# Side-chain changes in a minibinder against an N-acetyltransferase domain

The target was an N-acetyltransferase domain-containing protein from Pirellulaceae.

Target sequence: MKIRLLEIGPDLEIGTLSTDAPYLLADVVRASTELYSTVAAIRPWVCYLAEEDGSICGTCGFKGPPSNGKAEIAYFTFPGNESRGIATEMGRSLVEIATRADDSVQVFAQTLPSRNASHRVLEKLGFRPSVTIHHPDDGEVLEWLYSPV

Its site combined a helical stretch from Tyr23 to Thr38, strand residues including Cys47, Cys60, Gly61, Ala74 and Phe76, and an acidic segment around Asp137 and Asp138. The binder was a 90-residue miniprotein that faced this site mainly with its first helix.

Starting binder: LRGNPPLTFGDLIKILKIRVRLLELFAEFARKHGISPEEAKRFMDFASEEPPDFAKAVIRELKGRFRDENIEKLVRAFIERRWREFLRSQ

Folding the sequences together gives this model.
Amino acid sequence: MKIRLLEIGPDLEIGTLSTDAPYLLADVVRASTELYSTVAAIRPWVCYLAEEDGSICGTCGFKGPPSNGKAEIAYFTFPGNESRGIATEMGRSLVEIATRADDSVQVFAQTLPSRNASHRVLEKLGFRPSVTIHHPDDGEVLEWLYSPV
Amino acid sequence: LRGNPPLTFGDLIKILKIRVRLLELFAEFARKHGISPEEAKRFMDFASEEPPDFAKAVIRELKGRFRDENIEKLVRAFIERRWREFLRSQ
């Protein structure tokens, strides 16, 4: 499986992109545009589209540049593309981007505490659960730290 | 003008989840009301013109109670409102 990340930015030519979920693609681009109208994009700590076989199948990225030595990742697989390892490949690509940019940064992610598909993805990537914390918007979340063997 | 905190990428993911649920509930609504595929497309286009703040308003309403059941109630209310507006616009 081969996933390519396309940076979401002013040079992205949306009309050249193909996807099975055109409304979601439009939503991602619109929301990312709104985000960057209020927060400066600092490469490579930005948002990306995930492409497989010429089709956009998801989105992933960093919540922002490293803060206190840590950088949070997130990813979302478009419906119909689940259980194909796409989330794992997006996560792997983000870790590679982060490590290449600054190998001293602790990459982390947050999930719901109860067992779910994101737990399996993070385990495959070499993340380990760390702490449960209270998030004002989400309640309790489980934090995962990238800790490869 | 009231200032809102800036969106984060985490907020983007929440917005995408809400929109996926919206699409799924649109399909259910269309089946229940016998709406033709062409009319459903027109309705979805009409409903998609909702101001960009809808998903942000839903996130703000949830205030850390971001669970599927809460999203579902808000999305169903949104669909019913937009359907009535759509019918008036015909």

Every structure and outcome here came from computation, with nothing measured in an assay. Each round changed the parent, meaning the best design up to that point, and was judged against it.

## Round 1: L7F and L16S

Introduced into the binder, L7F and L16S lowered the predicted affinity. In the parent, Leu7 had rested on the target's Glu34, and Leu16 on its Val28 and Phe76. The variant could not be placed reliably. A small, polar serine probably covered that hydrophobic patch poorly, but either change could have been responsible.

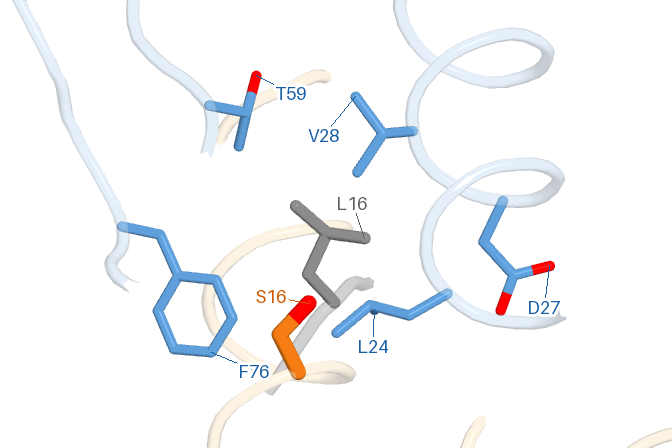
L16S near target Leu24, Val28 and Phe76, with the old side chain gray, the new one orange and the target's residues blue. Here and below, any dashes link polar atoms that lie close in one sampled model; the discussion ignores those that don't recur across predictions.

## Round 2: K17N

K17N in the binder weakened predicted binding. Lys17 had lain against the target's Phe76, and without it the binding mode became uncertain. Lysine's long hydrocarbon stem can cover an aromatic ring, which the shorter asparagine probably could not do.

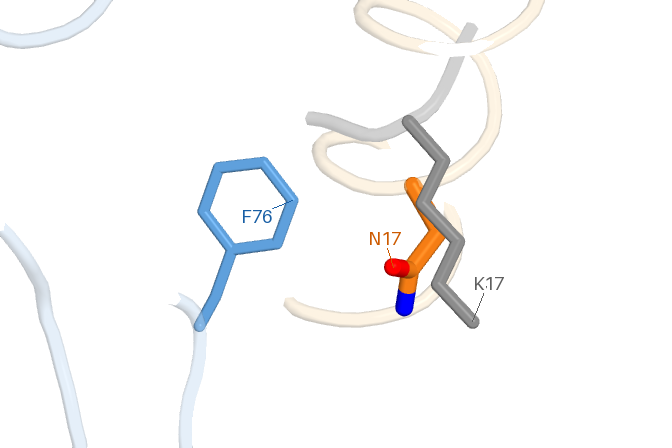
K17N beside target Phe76.

## Round 3: R19Q and F66M

The variant with R19Q and F66M showed a predicted loss of affinity. Binder Arg19 had formed a salt bridge with target Asp27, despite the like charge of target Arg30 nearby, while binder Phe66 had made no lasting contact. No dependable complex emerged. Losing the bridge was a plausible cause, although F66M might have disturbed the binder's fold.

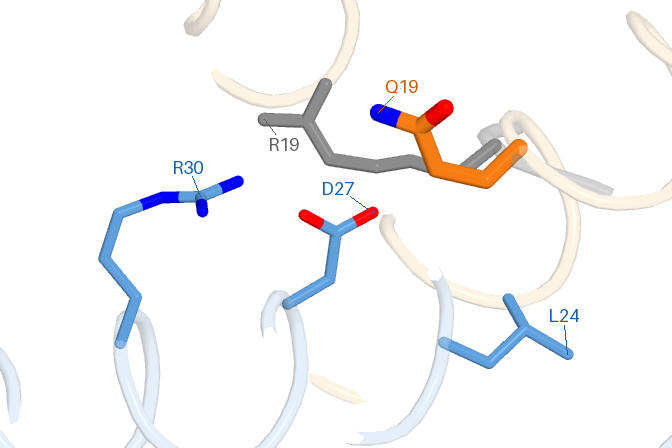
R19Q near target Leu24, Asp27 and Arg30.

## Round 4: F9L

F9L was unfavorable for predicted binding. Binder Phe9 had sat against the target's Cys47, Cys60, Gly61 and Ala74, and the leucine variant found no convincing fit. Such small residues leave room for a broad, flat ring, so hydrophobicity alone was apparently not enough.

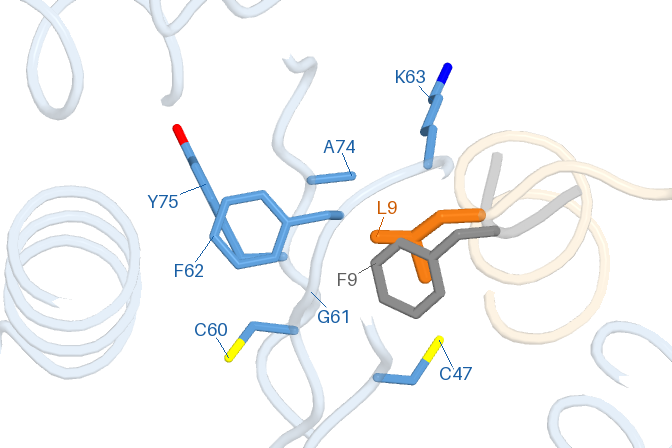
F9L among target Cys47, Cys60, Gly61 and Ala74.

## Round 5: I13W and K63L

I13W and K63L together tended to worsen modelled binding. Binder Ile13 had pressed on target Phe76, and the binder's Lys63 had grazed target Pro136 and Asp137. The variant's position was unresolved. Tryptophan may have crowded the strands, or leucine may have suited the acidic loop less well than lysine.

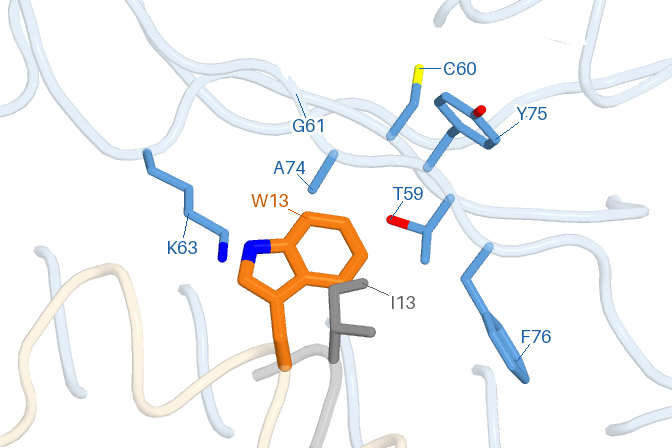
I13W near target Ala74, Tyr75 and Phe76.

## Round 6: G64S

With G64S, the binder was predicted to hold the target more loosely. Gly64, in a binder loop, had only brushed the target's Asp137 and Asp138, yet the serine variant had no trustworthy placement. Glycine permits close approaches and unusual backbone angles, and either might have mattered.

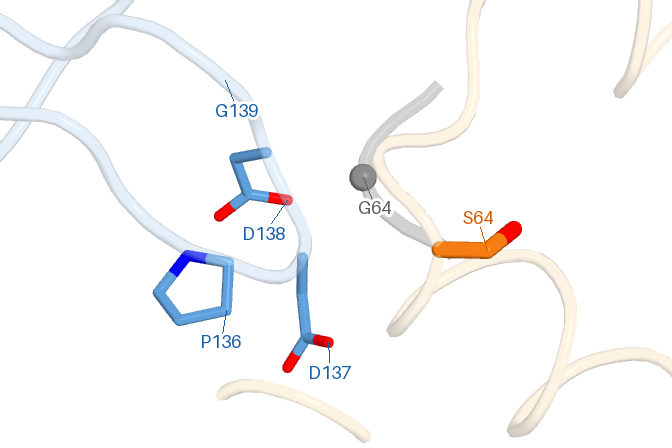
G64S, laid onto the parent's pose, near target Pro136, Asp137 and Asp138.

## Round 7: G64A

Introducing G64A compromised the predicted affinity. The light contact with target Asp137 and Asp138 again gave way to an uncertain complex. Since even a methyl group was unwelcome, the trouble probably lay in having any side chain there, whatever its polarity.

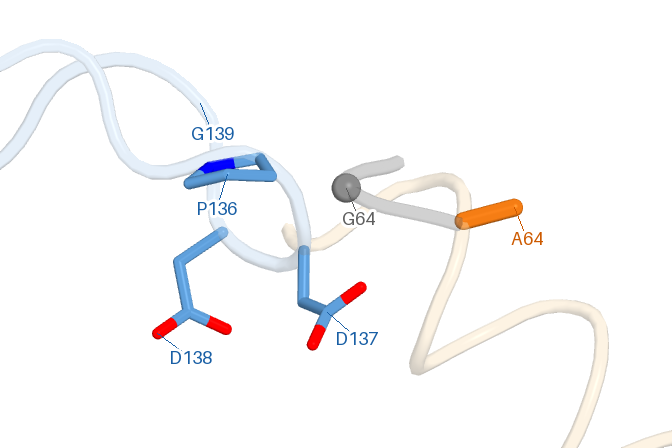
G64A near target Pro136, Asp137 and Asp138.

## Round 8: R19F

R19F weakened computed binding and left the binder without a credible position. Phenylalanine offered packing surface but could not replace Arg19's salt bridge to target Asp27. Unlike round 3, this change stood alone, strengthening the inference that the positive charge mattered.

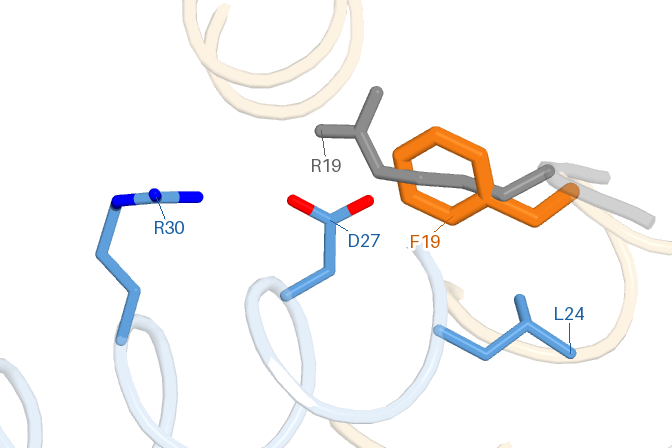
R19F near target Leu24, Asp27 and Arg30.

## Round 9: R82K

The R82K variant brought a predicted gain in affinity. Neither residue, in the binder's third helix, kept contact with the target. Elsewhere, binder Pro6 reached target Thr38, Leu7 reached target Ala31, and Phe9 reached the target's Lys63. The contacts did not reveal how so distant a change helped. R82K was carried forward.

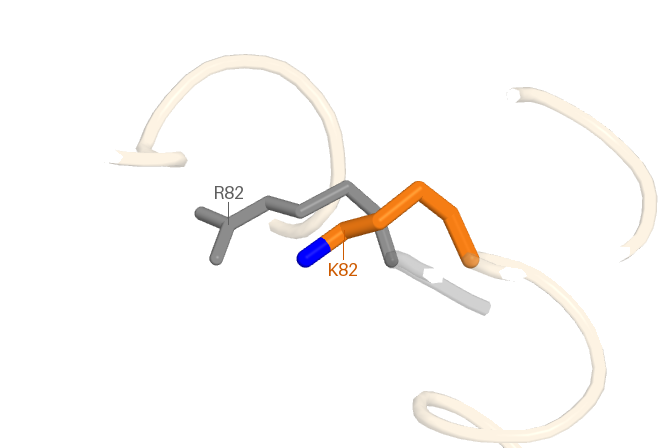
R82K, with no target residue close enough to be drawn.

## Round 10: V20W

V20W was strongly unfavorable for predicted binding. Binder Val20 had nestled among the target's Leu24, Phe76 and Pro79, whereas the tryptophan variant could not be docked with confidence. A space suited to valine was probably too tight for an indole ring.

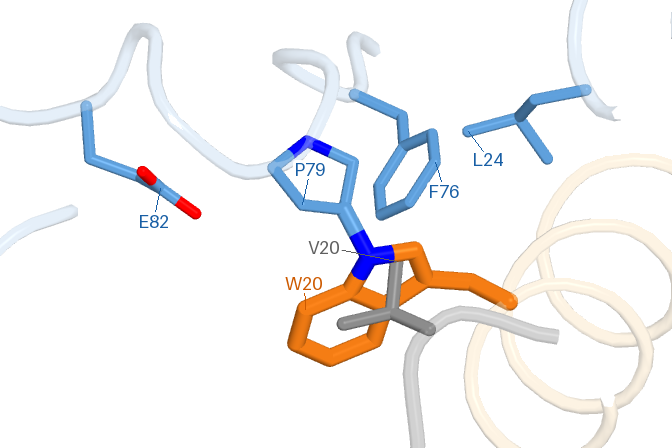
V20W among target Leu24, Phe76 and Pro79.

## Round 11: I13G

I13G greatly worsened modelled binding, and no reliable arrangement remained. Glycine removed the side chain that had met target Phe76, and it also tends to destabilize helices. Together with round 5, this suggested a preference for a medium-sized hydrophobic residue, although the tryptophan had not been tested alone.

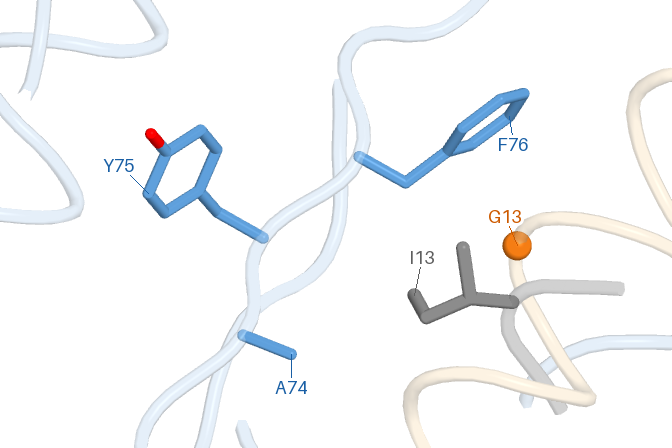
I13G near target Ala74, Tyr75 and Phe76.

## Round 12: F26A

With F26A, the binder was predicted to grip the target more tightly. Position 26, in the first helix, had no persistent target contact before or after, and binder Pro6 lost its contact with target Thr38. The contacts left the gain unexplained. F26A joined R82K in the parent.

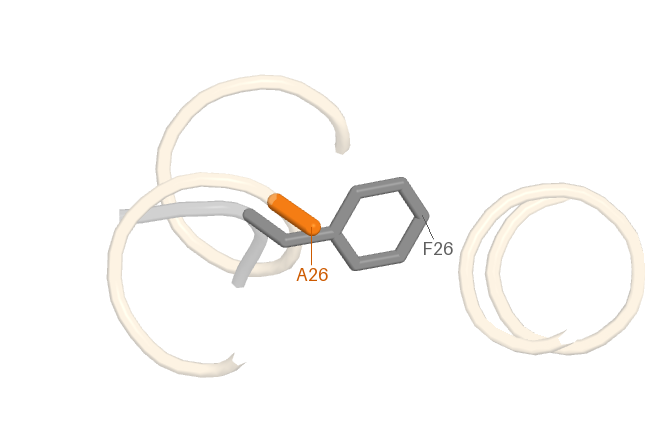
F26A, with no target residue near enough to be shown.

## Round 13: L7N and L16Y

Introduced together, L7N and L16Y sharply reduced the predicted affinity. Binder Leu7 had covered target Ala31 and Glu34, but Asn7 merely skimmed Leu35 and Val39. Binder Tyr16 kept target Val28 and Phe76, exchanged Leu24 for Thr59, and hydrogen-bonded to the Val28 backbone.

Meanwhile, binder Ile15 lost its packing against target Asp27, as did Arg19 against Leu24 and Asp27. The new hydrogen bond apparently could not repay these losses, which could not be assigned to one change.

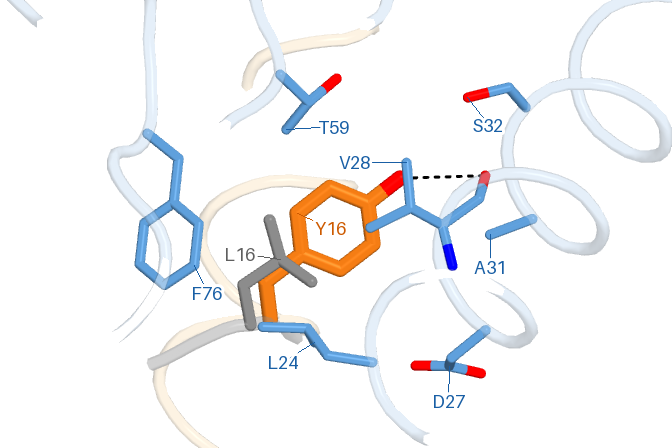
L16Y near target Leu24, Val28, Thr59 and Phe76.

## Round 14: R19Y and L23I

R19Y and L23I in the binder greatly weakened predicted binding. Arg19 had lain along the target's Tyr23, Leu24 and Asp27, bridging to the last, while binder Leu23 had touched target Tyr23. The variant had no well-defined binding mode. This fitted the earlier results with neutral residues at position 19, though L23I may have contributed.

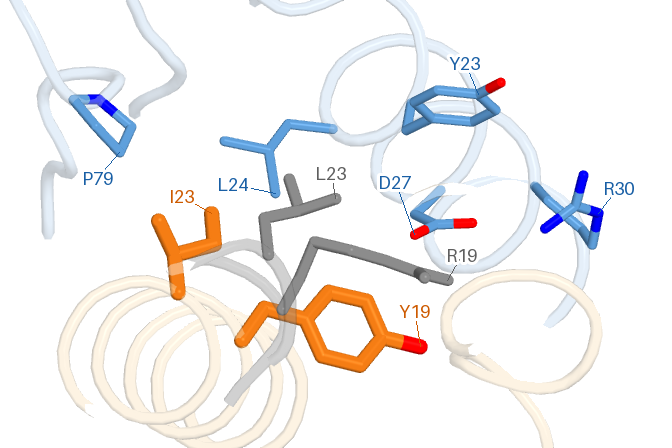
R19Y and L23I near target Tyr23, Leu24, Asp27 and Arg30.

## Round 15: K56R

The K56R variant roughly matched the parent in predicted affinity. Both lysine and arginine, in the binder's second helix, formed a salt bridge with target Glu34, so either positive group seemed to serve. The parent kept Lys56.

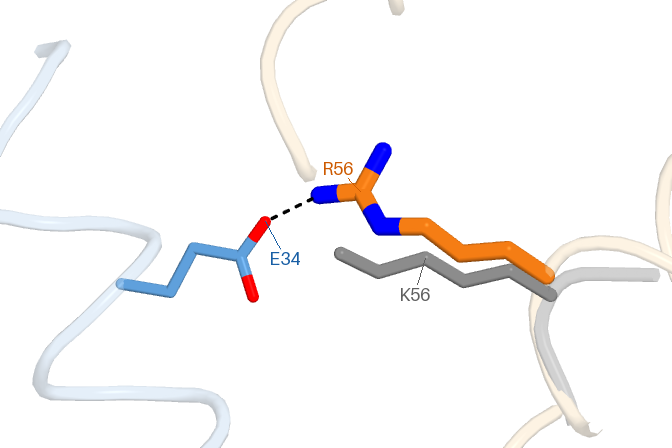
K56R beside target Glu34.

## Round 16: F9G

F9G was highly unfavorable for computed binding. Binder Phe9 had packed against target Cys47, Cys60, Gly61, Lys63 and Ala74, whereas glycine scarcely reached Leu35 and Lys63. The binder shifted: its Ile13 gained target Ala74, but its Ile15 lost Asp27 and its Leu16 lost Leu24. As with F9L, the result suggested that the ring anchored the helix.

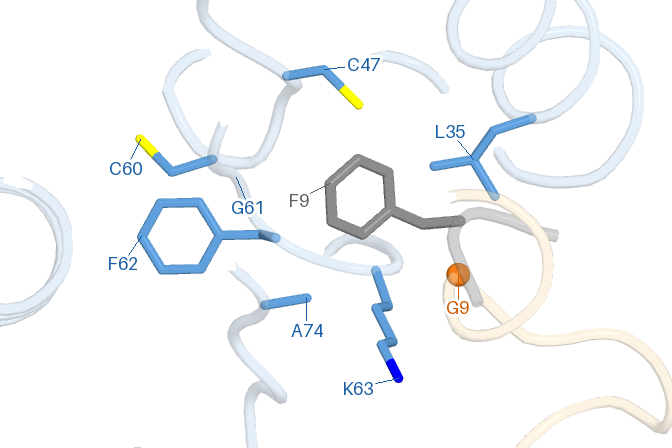
F9G near target Cys47, Cys60, Gly61, Lys63 and Ala74.

## Round 17: L7M and P51F

L7M and P51F together greatly improved modelled binding. Binder Met7 kept leucine's contacts with target Ala31 and Glu34 and added Leu35. In the second helix, Phe51 lay against target Asp27, where proline had made no regular contact. Binder Met44 gained target Tyr23, while Ser48 lost it and Ile15 lost Asp27.

Methionine's longer reach could have helped, as could replacing a proline, which constrains a helix. Neither was tested alone, and both changes were carried forward.

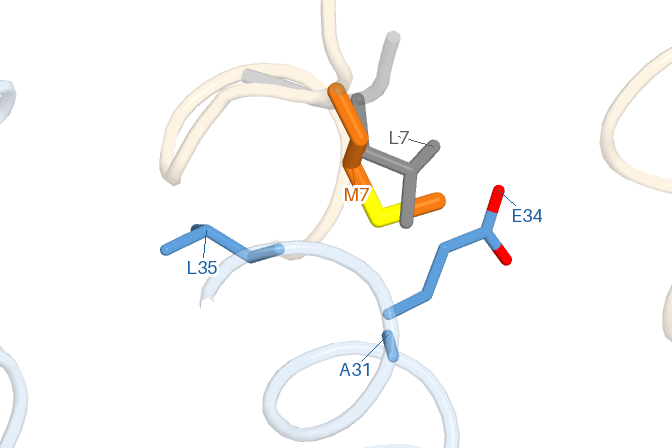
L7M against target Ala31, Glu34 and Leu35.

## Round 18: F51L

With F51L, the binder was expected to bind about as tightly as the parent. Leucine made only glancing contact with target Asp27, so the ring's fuller packing seemed dispensable. Phe51 stayed.

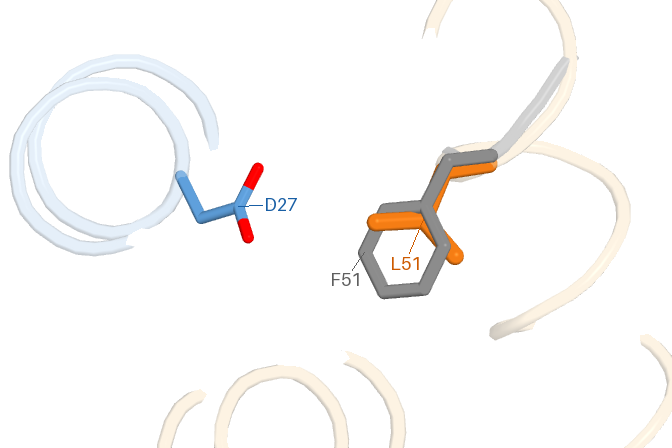
F51L beside target Asp27.

## Round 19: F51M

Introducing F51M largely conserved the predicted affinity. Methionine also hardly reached target Asp27, though binder Ile15 regained its contact there. The gain in round 17 therefore probably did not require an aromatic ring, leaving Met7, the removal of proline, or both as likely sources. The parent was retained.

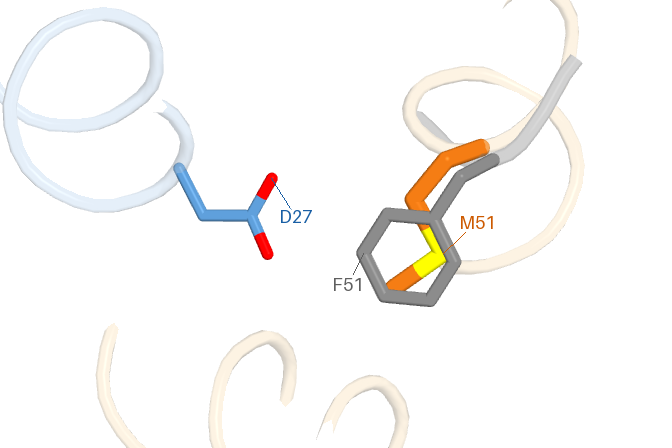
F51M beside target Asp27.

## The resulting design

The best design came from round 17 and carried L7M, F26A, P51F and R82K. Its interface was modelled with confidence, and its predicted binding was far better than that of the start.

Final binder: LRGNPPMTFGDLIKILKIRVRLLELAAEFARKHGISPEEAKRFMDFASEEFPDFAKAVIRELKGRFRDENIEKLVRAFIERKWREFLRSQ

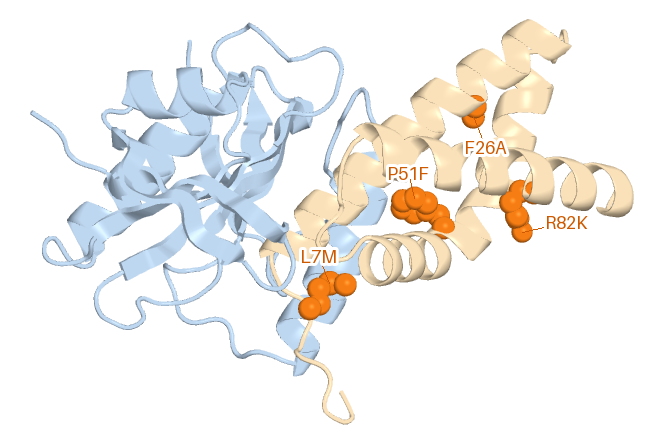
The final complex, with the target pale blue, the binder pale orange and the side chains that differ from the start as orange spheres.

## What this target wants from a binder

The predictions favored a closely fitted, largely hydrophobic face on the binder's first helix. Phe9 supplied a broad ring over the target's Cys47, Cys60, Gly61 and Ala74. Ile13, Leu16, Val20 and the long stem of Lys17 surrounded target Phe76, while Leu12 covered target Val28 and Ala31. Just before that helix, Met7 extended the packing to target Leu35.

Around this core, the predictions favored positive side chains facing acids: binder Arg19 at target Asp27, and lysine or arginine at position 56 opposite target Glu34. Binder Lys14 and Lys63 also formed salt bridges, with target Asp138 and Asp137 respectively, though neither was tested alone. Position 64 favored glycine, whose backbone hydrogen-bonded to that of target Asp137 in the final model. Position 51 accepted phenylalanine, leucine or methionine.

The predictions argued against shrinking binder positions 9, 13 or 17, placing a bulky ring at 20, removing the charge at 19, or adding a side chain at 64. Serine or tyrosine at 16 and tryptophan at 13 also looked unpromising, but each was seen only alongside another change.